User: The target is ribonuclease P protein component 2 from a Candidatus Aenigmatarchaeota archaeon: MREKKRYIVFRIHSEQPVPYHSLKSAIIDSLLEFLGENDFAKAKPRLIKNLCNGKEGFLQTSPKWVDPCKFALALVHQVADQKIIIQTIKVAGTIKSGKLALIANKKFP

The starting binder is a nanobody: QVQLVESGGGLVQAGGSLRLSCAASGYTSNIAYDGWFRQAPGKEREGVAAMSSSGDNILYADSVKGRFTISRDKGKNTVYLQMDSLKPEDTATYYCAAIRLRSSGGLRFHWGQGTQVTVSS

Predicted structure:
């Protein structure tokens, strides 16, 4: 049986799109530092590379770790020498639902 | 070296208030945020409140919005957490943190030792 997963769907507010490797380094290193090795291994946070386009992204994690991950994401405010704001759009149970939420929210800045 | 010492924890009845303090000593010029975090036994550590060094950006966990207030004493290098309308679910060890931004954009956390808050029903 598969483990249940949640997707933190987010928008990145920045002057230029954020390169994936910079985003991954900033987010994953922050989560490892915040959670510590044991809790990081339980949370299993992962950016979904093909869904991160420099302006939006998906962070996969376990259901009980969603709130800690959301708080840490909100503190990440500078990546690749530019100021950013990471805004959570939705916590989704499927990638499909997360994609729909991003489409619905693109109409307003 | 940054050293953080929390104080002000204790036992309080539901509906009551407590004020936590975090005294920082050592070099702190590269701190991006001061924050409060908490952990109850058997649960994950969670964020409670954070304030940027400029004071311009303040973040609260949804569970504490409207009840908790983070603030700073400019002259004493001290960060506070005013906790009002306390509930039994606020029972936890509370940690202050100094949060630096690494050049990679990653966050680095410097933790205090923690102070216990117990809210009785």
């Amino acid at each position: 049986m598969r483990e249940k997963k949640r997707y933190i769907v987010f928008r990145i507010h920045s002057e230029q799109p954020v390169p994936y490797h910079s985003l991954k380094s900033a987010i994953i290193d922050s989560l490892l530092e915040f959670l510590g090795e044991n809790d990081f291994a339980k949370a299993k946070p992962r950016l979904i590379k093909n869904l991160c386009n420099g302006k939006e992204g998906f962070l996969q994690t376990s259901p009980k770790w969603v709130d800690p991950c959301k708080f840490a994401l909100a503190l990440v405010h500078q990546v690749a020498d530019q100021k950013i704001i990471i805004q959570t759009i939705k916590v989704a149970g499927t990638i499909k639902s997360g994609k729909l939420a991003l489409i619905a929210n693109k109409k307003f800045p | 070296q940054v050293q953080l010492v929390e104080s002000g924890g204790g036992l309080v009845q539901a509906g009551g208030s407590l004020r936590l303090s975090c005294a920082a000593s050592g070099y702190t010029s590269n701190i991006a945020y001061d924050g409060w975090f908490r952990q109850a036994p058997g649960k994950e550590r969670e964020g409670v409140a954070a304030m940027s060094s400029s004071g311009d950006n303040i973040l609260y966990a949804d569970s504490v919005k409207g009840r908790f207030t983070i603030s700073r004493d400019k002259g004493k290098n001290t960060v506070y957490l005013q906790m009002d309308s306390l509930k039994p679910e606020d029972t936890a060890t509370y940690y202050c943190a100094a949060i630096r931004l690494r050049s990679s954009g990653g966050l680095r956390f410097h933790w205090g030792q923690g102070t216990q808050v117990t809210v009785s029903s």

Where do they meet?

Reply: On a largely helical patch, where target Phe34, Phe71 and Leu75 offer hydrophobic surface beside polar Ser30, Glu33, His77 and Gln78. All structures and binding effects here come from a computer model, not from measurement. Numbering is sequential along each chain, with no antibody scheme.

User: What about leucine in place of the binder's Tyr33, valine in place of Ile99 and alanine in place of Gly105?

Reply: Tyr33, in CDR1, rests against target Leu75 and His77, while the two CDR3 residues only graze the target. Computed binding goes down sharply, with no reliable pose. Losing the aromatic ring may contribute.

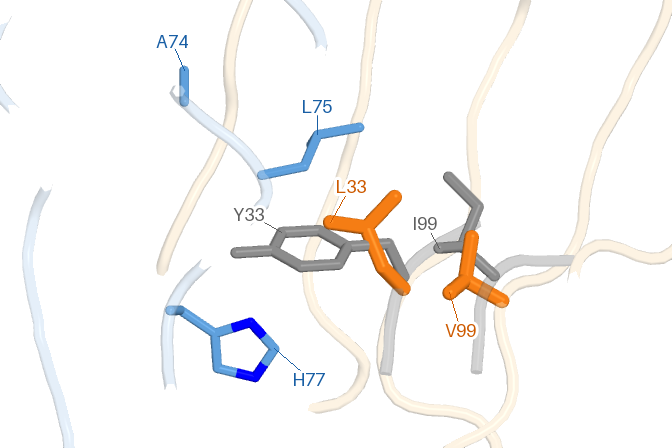
Leu33 and Val99 near target Leu75 and His77, with old side chains gray, new ones orange and target residues blue. Each close-up shows one of several predicted models, with close polar atoms joined by dashes; the text counts only contacts that most of the models share.

User: And arginine in place of Leu59, serine in place of Gly105 and leucine in place of Phe109?

Reply: Leu59, in CDR2, covers target Phe71, Ala74 and Leu75; Phe109, in CDR3, meets target Glu33, Phe34 and Leu75. The predicted loss is large, and no clear pose emerges. Arginine's charge plausibly suits that hydrophobic patch poorly.

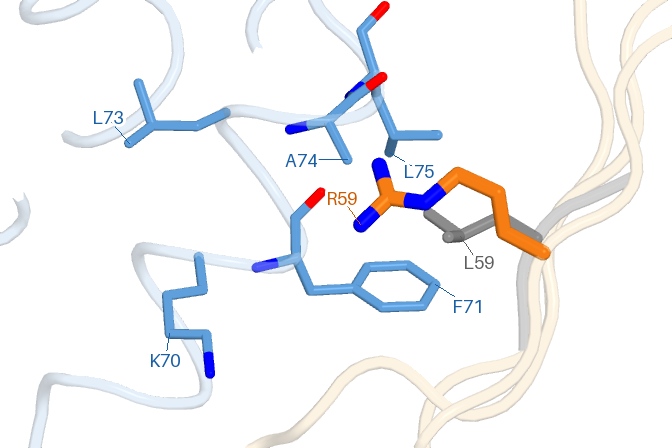
Arginine in place of Leu59, near target Phe71, Ala74 and Leu75.

User: Aspartate in place of Asn30, tryptophan in place of Tyr33 and valine in place of Phe109?

Reply: Asn30, in CDR1, has no lasting contact; both aromatics touch target Leu75. Predicted binding is improved, making this mutant the incumbent, the base for further edits. Trp33 hydrogen-bonds to target His77 and the Leu75 backbone, which may explain the gain. Val109 loses target Leu75 but keeps a backbone hydrogen bond to Glu33.

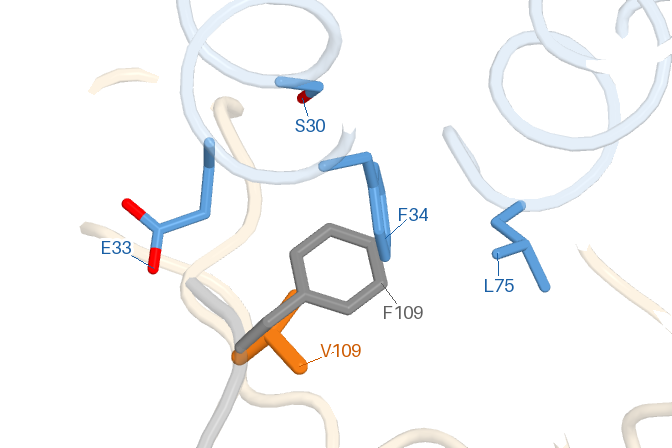
Valine in place of Phe109, near target Glu33, Phe34 and Leu75.

User: Serine in place of Gly105, asparagine in place of Leu107 and phenylalanine in place of Val109?

Reply: Leu107, in CDR3, nestles among target Ser30, Phe34, Leu75 and Val76, and Val109 touches target Glu33 and Phe34. The calculation strongly disfavors this mutant and cannot place it reliably. Polar asparagine probably replaces leucine's hydrophobic packing badly.

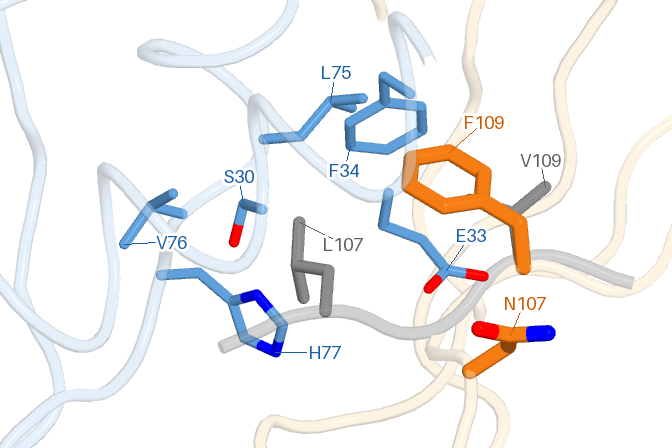
Binder Asn107 and Phe109 near target Ser30, Phe34 and Leu75.

User: How about threonine in place of Ile99 and lysine in place of Arg108?

Reply: Ile99 now leans on target Phe34, and Arg108 brushes target Glu33. Predicted binding is greatly reduced, leaving the pose uncertain. Threonine may be too small or polar there.

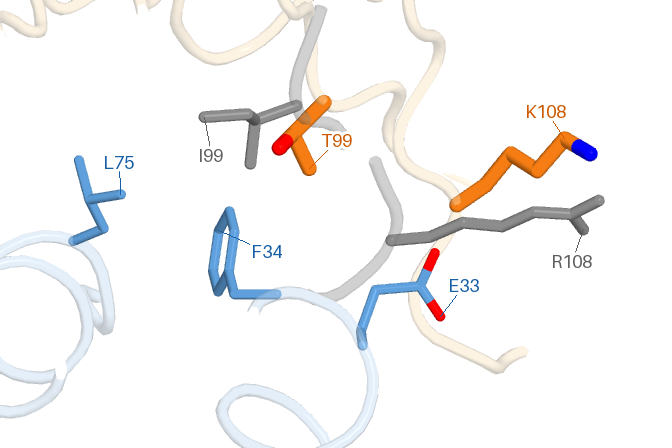
Binder Thr99 and Lys108 near target Glu33, Phe34 and Leu75.

User: Valine in place of Ala50 and leucine in place of Gly106?

Reply: Ala50, in CDR2, sits against target Phe71; Gly106 skims target Ala26 and Ser30. The pair is predicted to diminish binding severely. No dependable pose results, so crowding by the larger side chains is only a guess.

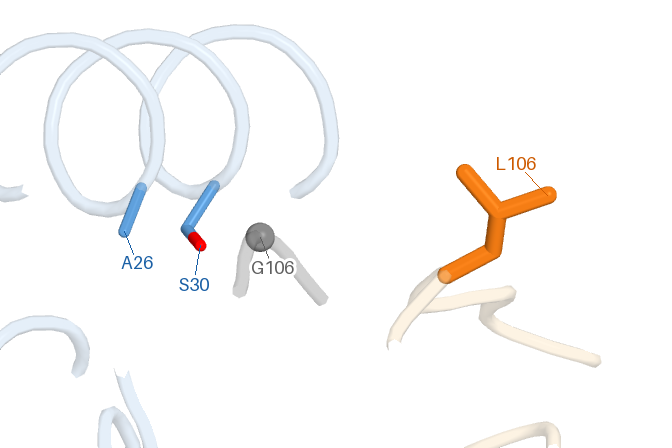
Leucine in place of Gly106, near target Ala26 and Ser30.

User: Serine in place of Ala50, arginine in place of Asn57 and phenylalanine in place of Val109?

Reply: Ala50 touches target Phe71, Asn57 in CDR2 has no stable partner, and Val109 meets target Glu33 and Phe34. Computed binding goes up, and this becomes the incumbent. Ser50 keeps its contact, Arg57 reaches target Ile85, Phe109 regains target Leu75, and binder Ser104 hydrogen-bonds to target Asp29. The broader coverage likely helps.

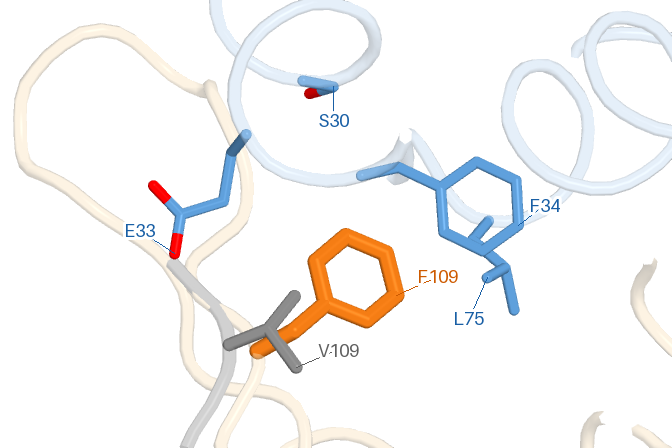
Phenylalanine in place of Val109, near target Glu33, Phe34 and Leu75.

User: Serine in place of Gly105, tyrosine in place of Gly106 and leucine in place of Phe109?

Reply: Both glycines lightly touch target Ala26 and Ser30, while Phe109 spans target Glu33, Phe34 and Leu75. A large predicted loss follows, without a trustworthy pose. The loop may need glycine's compactness or backbone freedom.

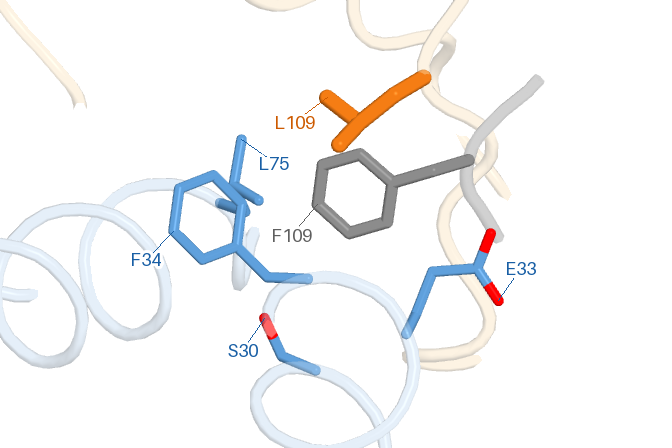
Leucine in place of Phe109, near target Glu33, Phe34 and Leu75.

User: What of aspartate in place of Ser50, phenylalanine in place of Leu59 and tyrosine in place of Leu101?

Reply: Ser50 and Leu59 share target Phe71; Leu101, in CDR3, lies against target His77 and Gln78. Computed binding goes far down, and the pose is unresolved. Burying aspartate's charge against an aromatic ring could be costly.

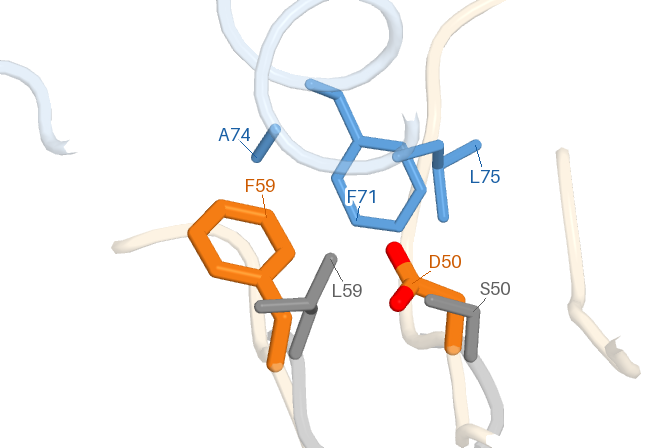
Binder Phe59 and Asp50 near target Phe71, Ala74 and Leu75.

User: Valine in place of Ile99 and alanine in place of Gly106?

Reply: Their contacts are faint: Ile99 with target Leu75, Gly106 with target Ala26, Asp29 and Ser30. Predicted binding is much reduced. Neither new residue holds a contact, the pose shifts, and the salt bridge from binder Asp62 to target Lys70 disappears. These small edits may alter how CDR3 sits.

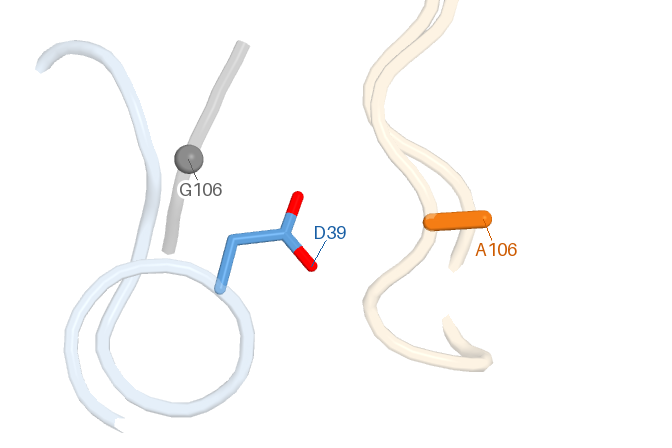
Alanine in place of Gly106, with target Asp39.

User: Asparagine in place of Trp33, tyrosine in place of Arg57 and phenylalanine in place of Leu59?

Reply: Trp33 and Leu59 both press on target Leu75, and Arg57 on target Ile85. This mutant is heavily disfavored by the calculation. Asn33 keeps both hydrogen bonds and Tyr57 keeps its contact, but neither Asn33 nor Phe59 packs against target Leu75. Hydrogen bonds alone seem insufficient here.

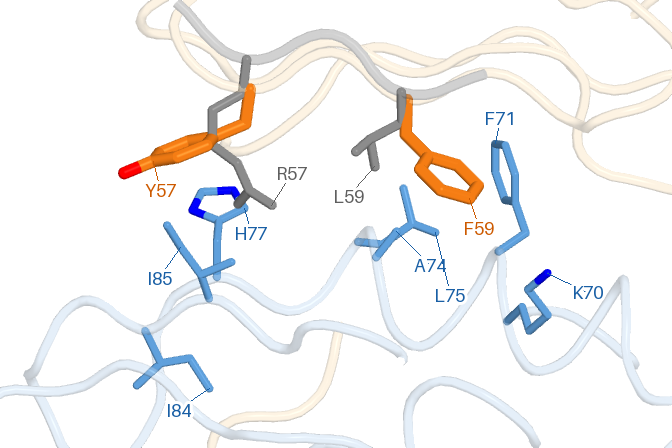
Binder Phe59 and Tyr57 near target Phe71, Ala74 and Ile85.

User: Tyrosine in place of Arg57, serine in place of Leu101 and arginine in place of Leu107?

Reply: Arg57 meets target Ile85, Leu101 target His77 and Gln78, and Leu107 target Ser30, Leu75 and Val76. The predicted loss is steep, with no convincing pose. A charge at the largely hydrophobic position 107 is a likely cause.

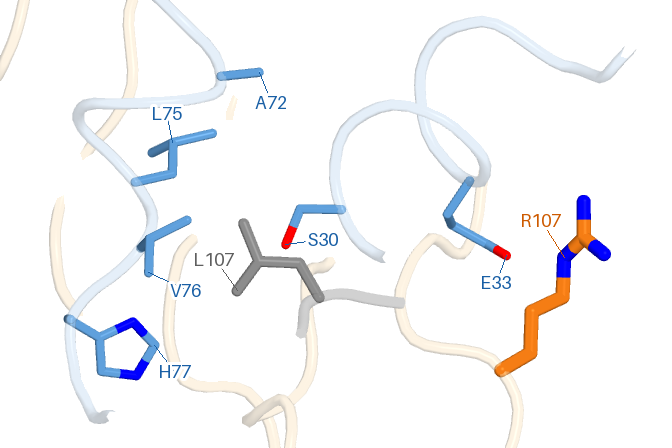
Arginine in place of Leu107, near target Ser30, Leu75 and Val76.

User: And aspartate in place of Ser54 with serine in place of Leu101?

Reply: Ser54, in CDR2, makes no persistent contact; Leu101 touches target His77 and Gln78. The pair is predicted to boost binding and joins the incumbent. Ser101 keeps both partners and Asp54 gains none, so the contacts do not explain the gain.

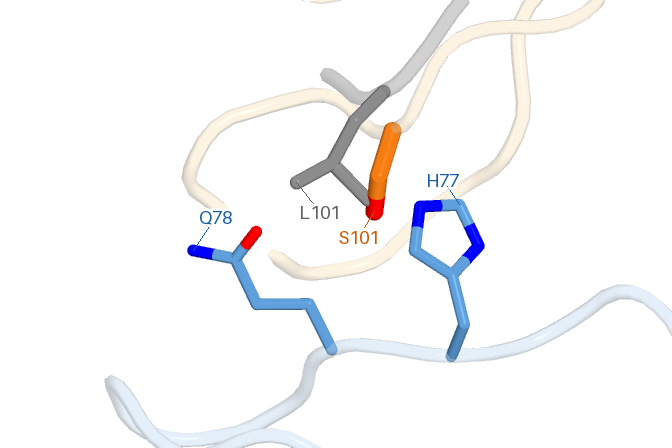
Serine in place of Leu101, near target His77 and Gln78.

User: Glutamine in place of Arg102 and leucine in place of Phe109?

Reply: Both engage target Glu33, Arg102 through a salt bridge and Phe109 through packing and its backbone. Computed binding goes down markedly. The binder adopts a different pose, with Leu109 at target Asp67 and Gln102 lacking a steady partner. Weakening two anchors together may release CDR3.

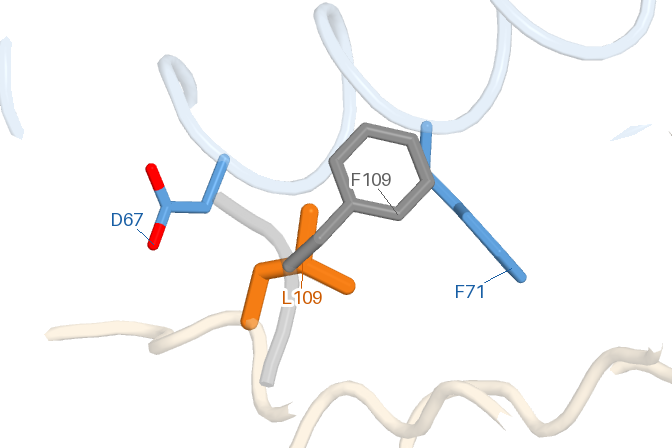
Leucine in place of Phe109, with target Asp67 and Phe71.

User: Leucine in place of Trp33, asparagine in place of Gly106 and tryptophan in place of Phe109?

Reply: Both aromatics contact target Leu75, and Gly106 grazes the helix around target Ser30. Predicted binding is severely reduced, and no pose is dependable. Leucine's side chain cannot supply Trp33's hydrogen bond, and the other two may be too bulky.

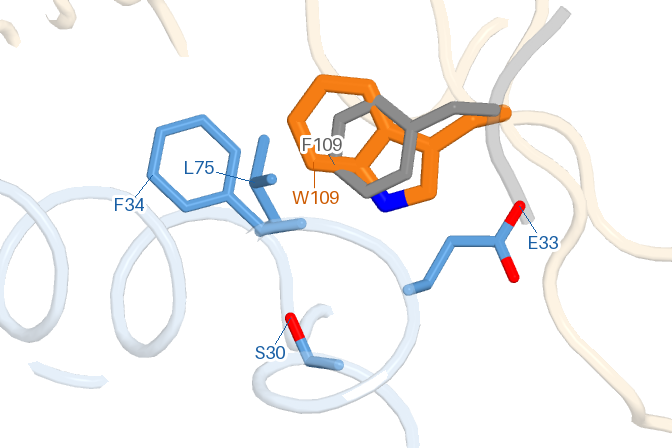
Tryptophan in place of Phe109, near target Glu33, Phe34 and Leu75.

User: How about glutamine in place of Trp33, methionine in place of Ile99 and tyrosine in place of Leu107?

Reply: All three now lie against target Leu75. The result is a large predicted loss. Met99 keeps that contact, but Gln33 hardly reaches it, and Tyr107 loses target Ser30 and Val76. The hydrogen bonds from binder positions 33 and 107 also vanish, probably adding to the cost.

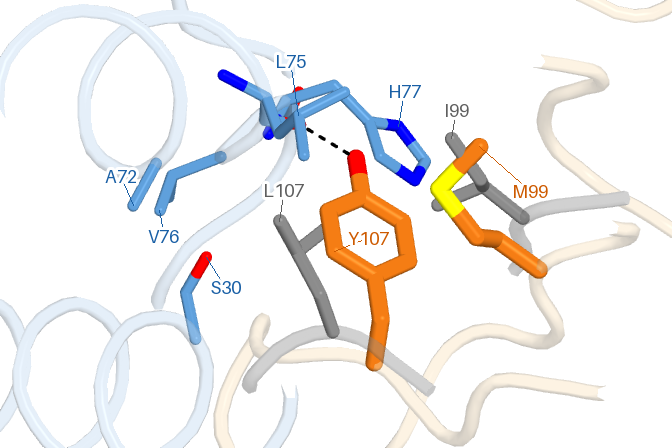
Binder Tyr107 and Met99 near target Ser30, Leu75 and His77.

User: Alanine in place of Ser50 and leucine in place of Arg102?

Reply: Ser50 touches target Phe71, and Arg102 pairs with target Glu33. Predicted binding is essentially unchanged, so the incumbent stays. Ala50 keeps its contact, Leu102's backbone hydrogen-bonds to target Gln78, and binder Arg108 forms a salt bridge with target Asp29, perhaps offsetting the lost one.

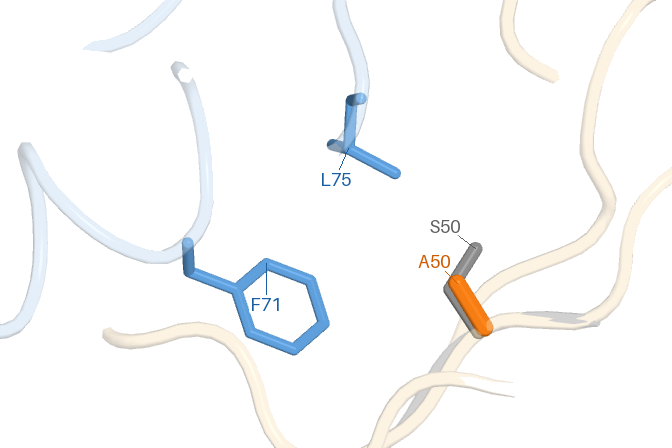
Alanine in place of Ser50, near target Phe71 and Leu75.

User: Asparagine in place of Asp30, tyrosine in place of Trp33 and asparagine in place of Arg57?

Reply: Asp30 has no regular partner, Trp33 holds target Leu75, and Arg57 meets target Ile85. The calculation strongly disfavors restoring these starting residues and finds no reliable pose. That suggests Trp33, Arg57 or both matter.

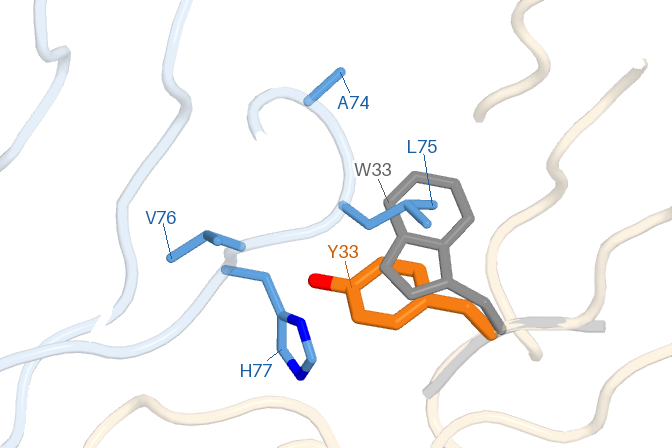
Tyrosine in place of Trp33, near target Leu75 and His77.

User: Lysine in place of Arg57, alanine in place of Gly106 and isoleucine in place of Leu107?

Reply: Arg57 rests on target Ile85, Gly106 skims target Asp29, and Leu107 touches target Ser30, Leu75 and Val76. These edits are predicted to diminish binding greatly. Lys57 scarcely reaches its partner, Ile107 loses target Val76 and the hydrogen bond to Ser30, and binder Leu59 leaves target Phe71 and Leu75. Shape apparently matters even when chemistry is conserved.

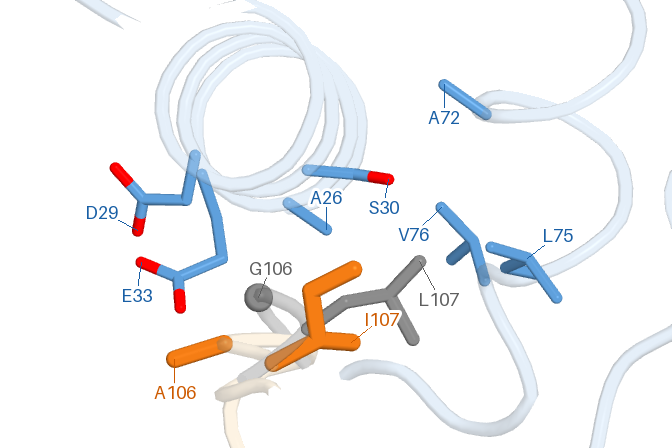
Binder Ile107 and Ala106 near target Asp29, Ser30 and Leu75.

User: Which design is best overall?

Reply: The incumbent, carrying Asp30, Trp33, Ser50, Asp54, Arg57 and Ser101, with predicted binding far above the starting design's: QVQLVESGGGLVQAGGSLRLSCAASGYTSDIAWDGWFRQAPGKEREGVASMSSDGDRILYADSVKGRFTISRDKGKNTVYLQMDSLKPEDTATYYCAAIRSRSSGGLRFHWGQGTQVTVSS

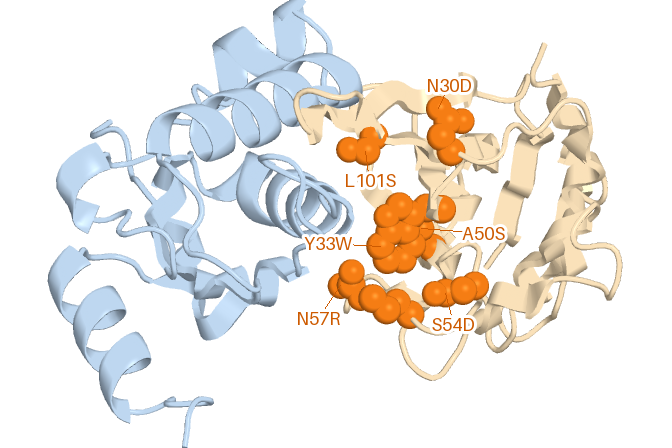
The whole final complex, target pale blue and binder pale orange, with side chains that differ from the start as orange spheres.

User: What does this target want from a binder?

Reply: The predictions favor closely fitted hydrophobic cover over target Phe34, Phe71 and Leu75. Binder Trp33 supplies both packing and a hydrogen bond, alongside aliphatic Leu59, Ile99 and Leu107, aromatic Phe109, and framework Phe37 and Trp111. Valine can also serve at 109. They favor small alanine or serine at 50 and arginine at 57, and accept serine at 101. Binder Asp62 and Arg102 add salt bridges, though Arg102 appears replaceable.

They disfavor mutants that replace Gly105 or Gly106, put charge at 50, 59 or 107, remove the ring at 33, or reshape the three aliphatic residues. Because edits always come in groups, each preference remains an inference.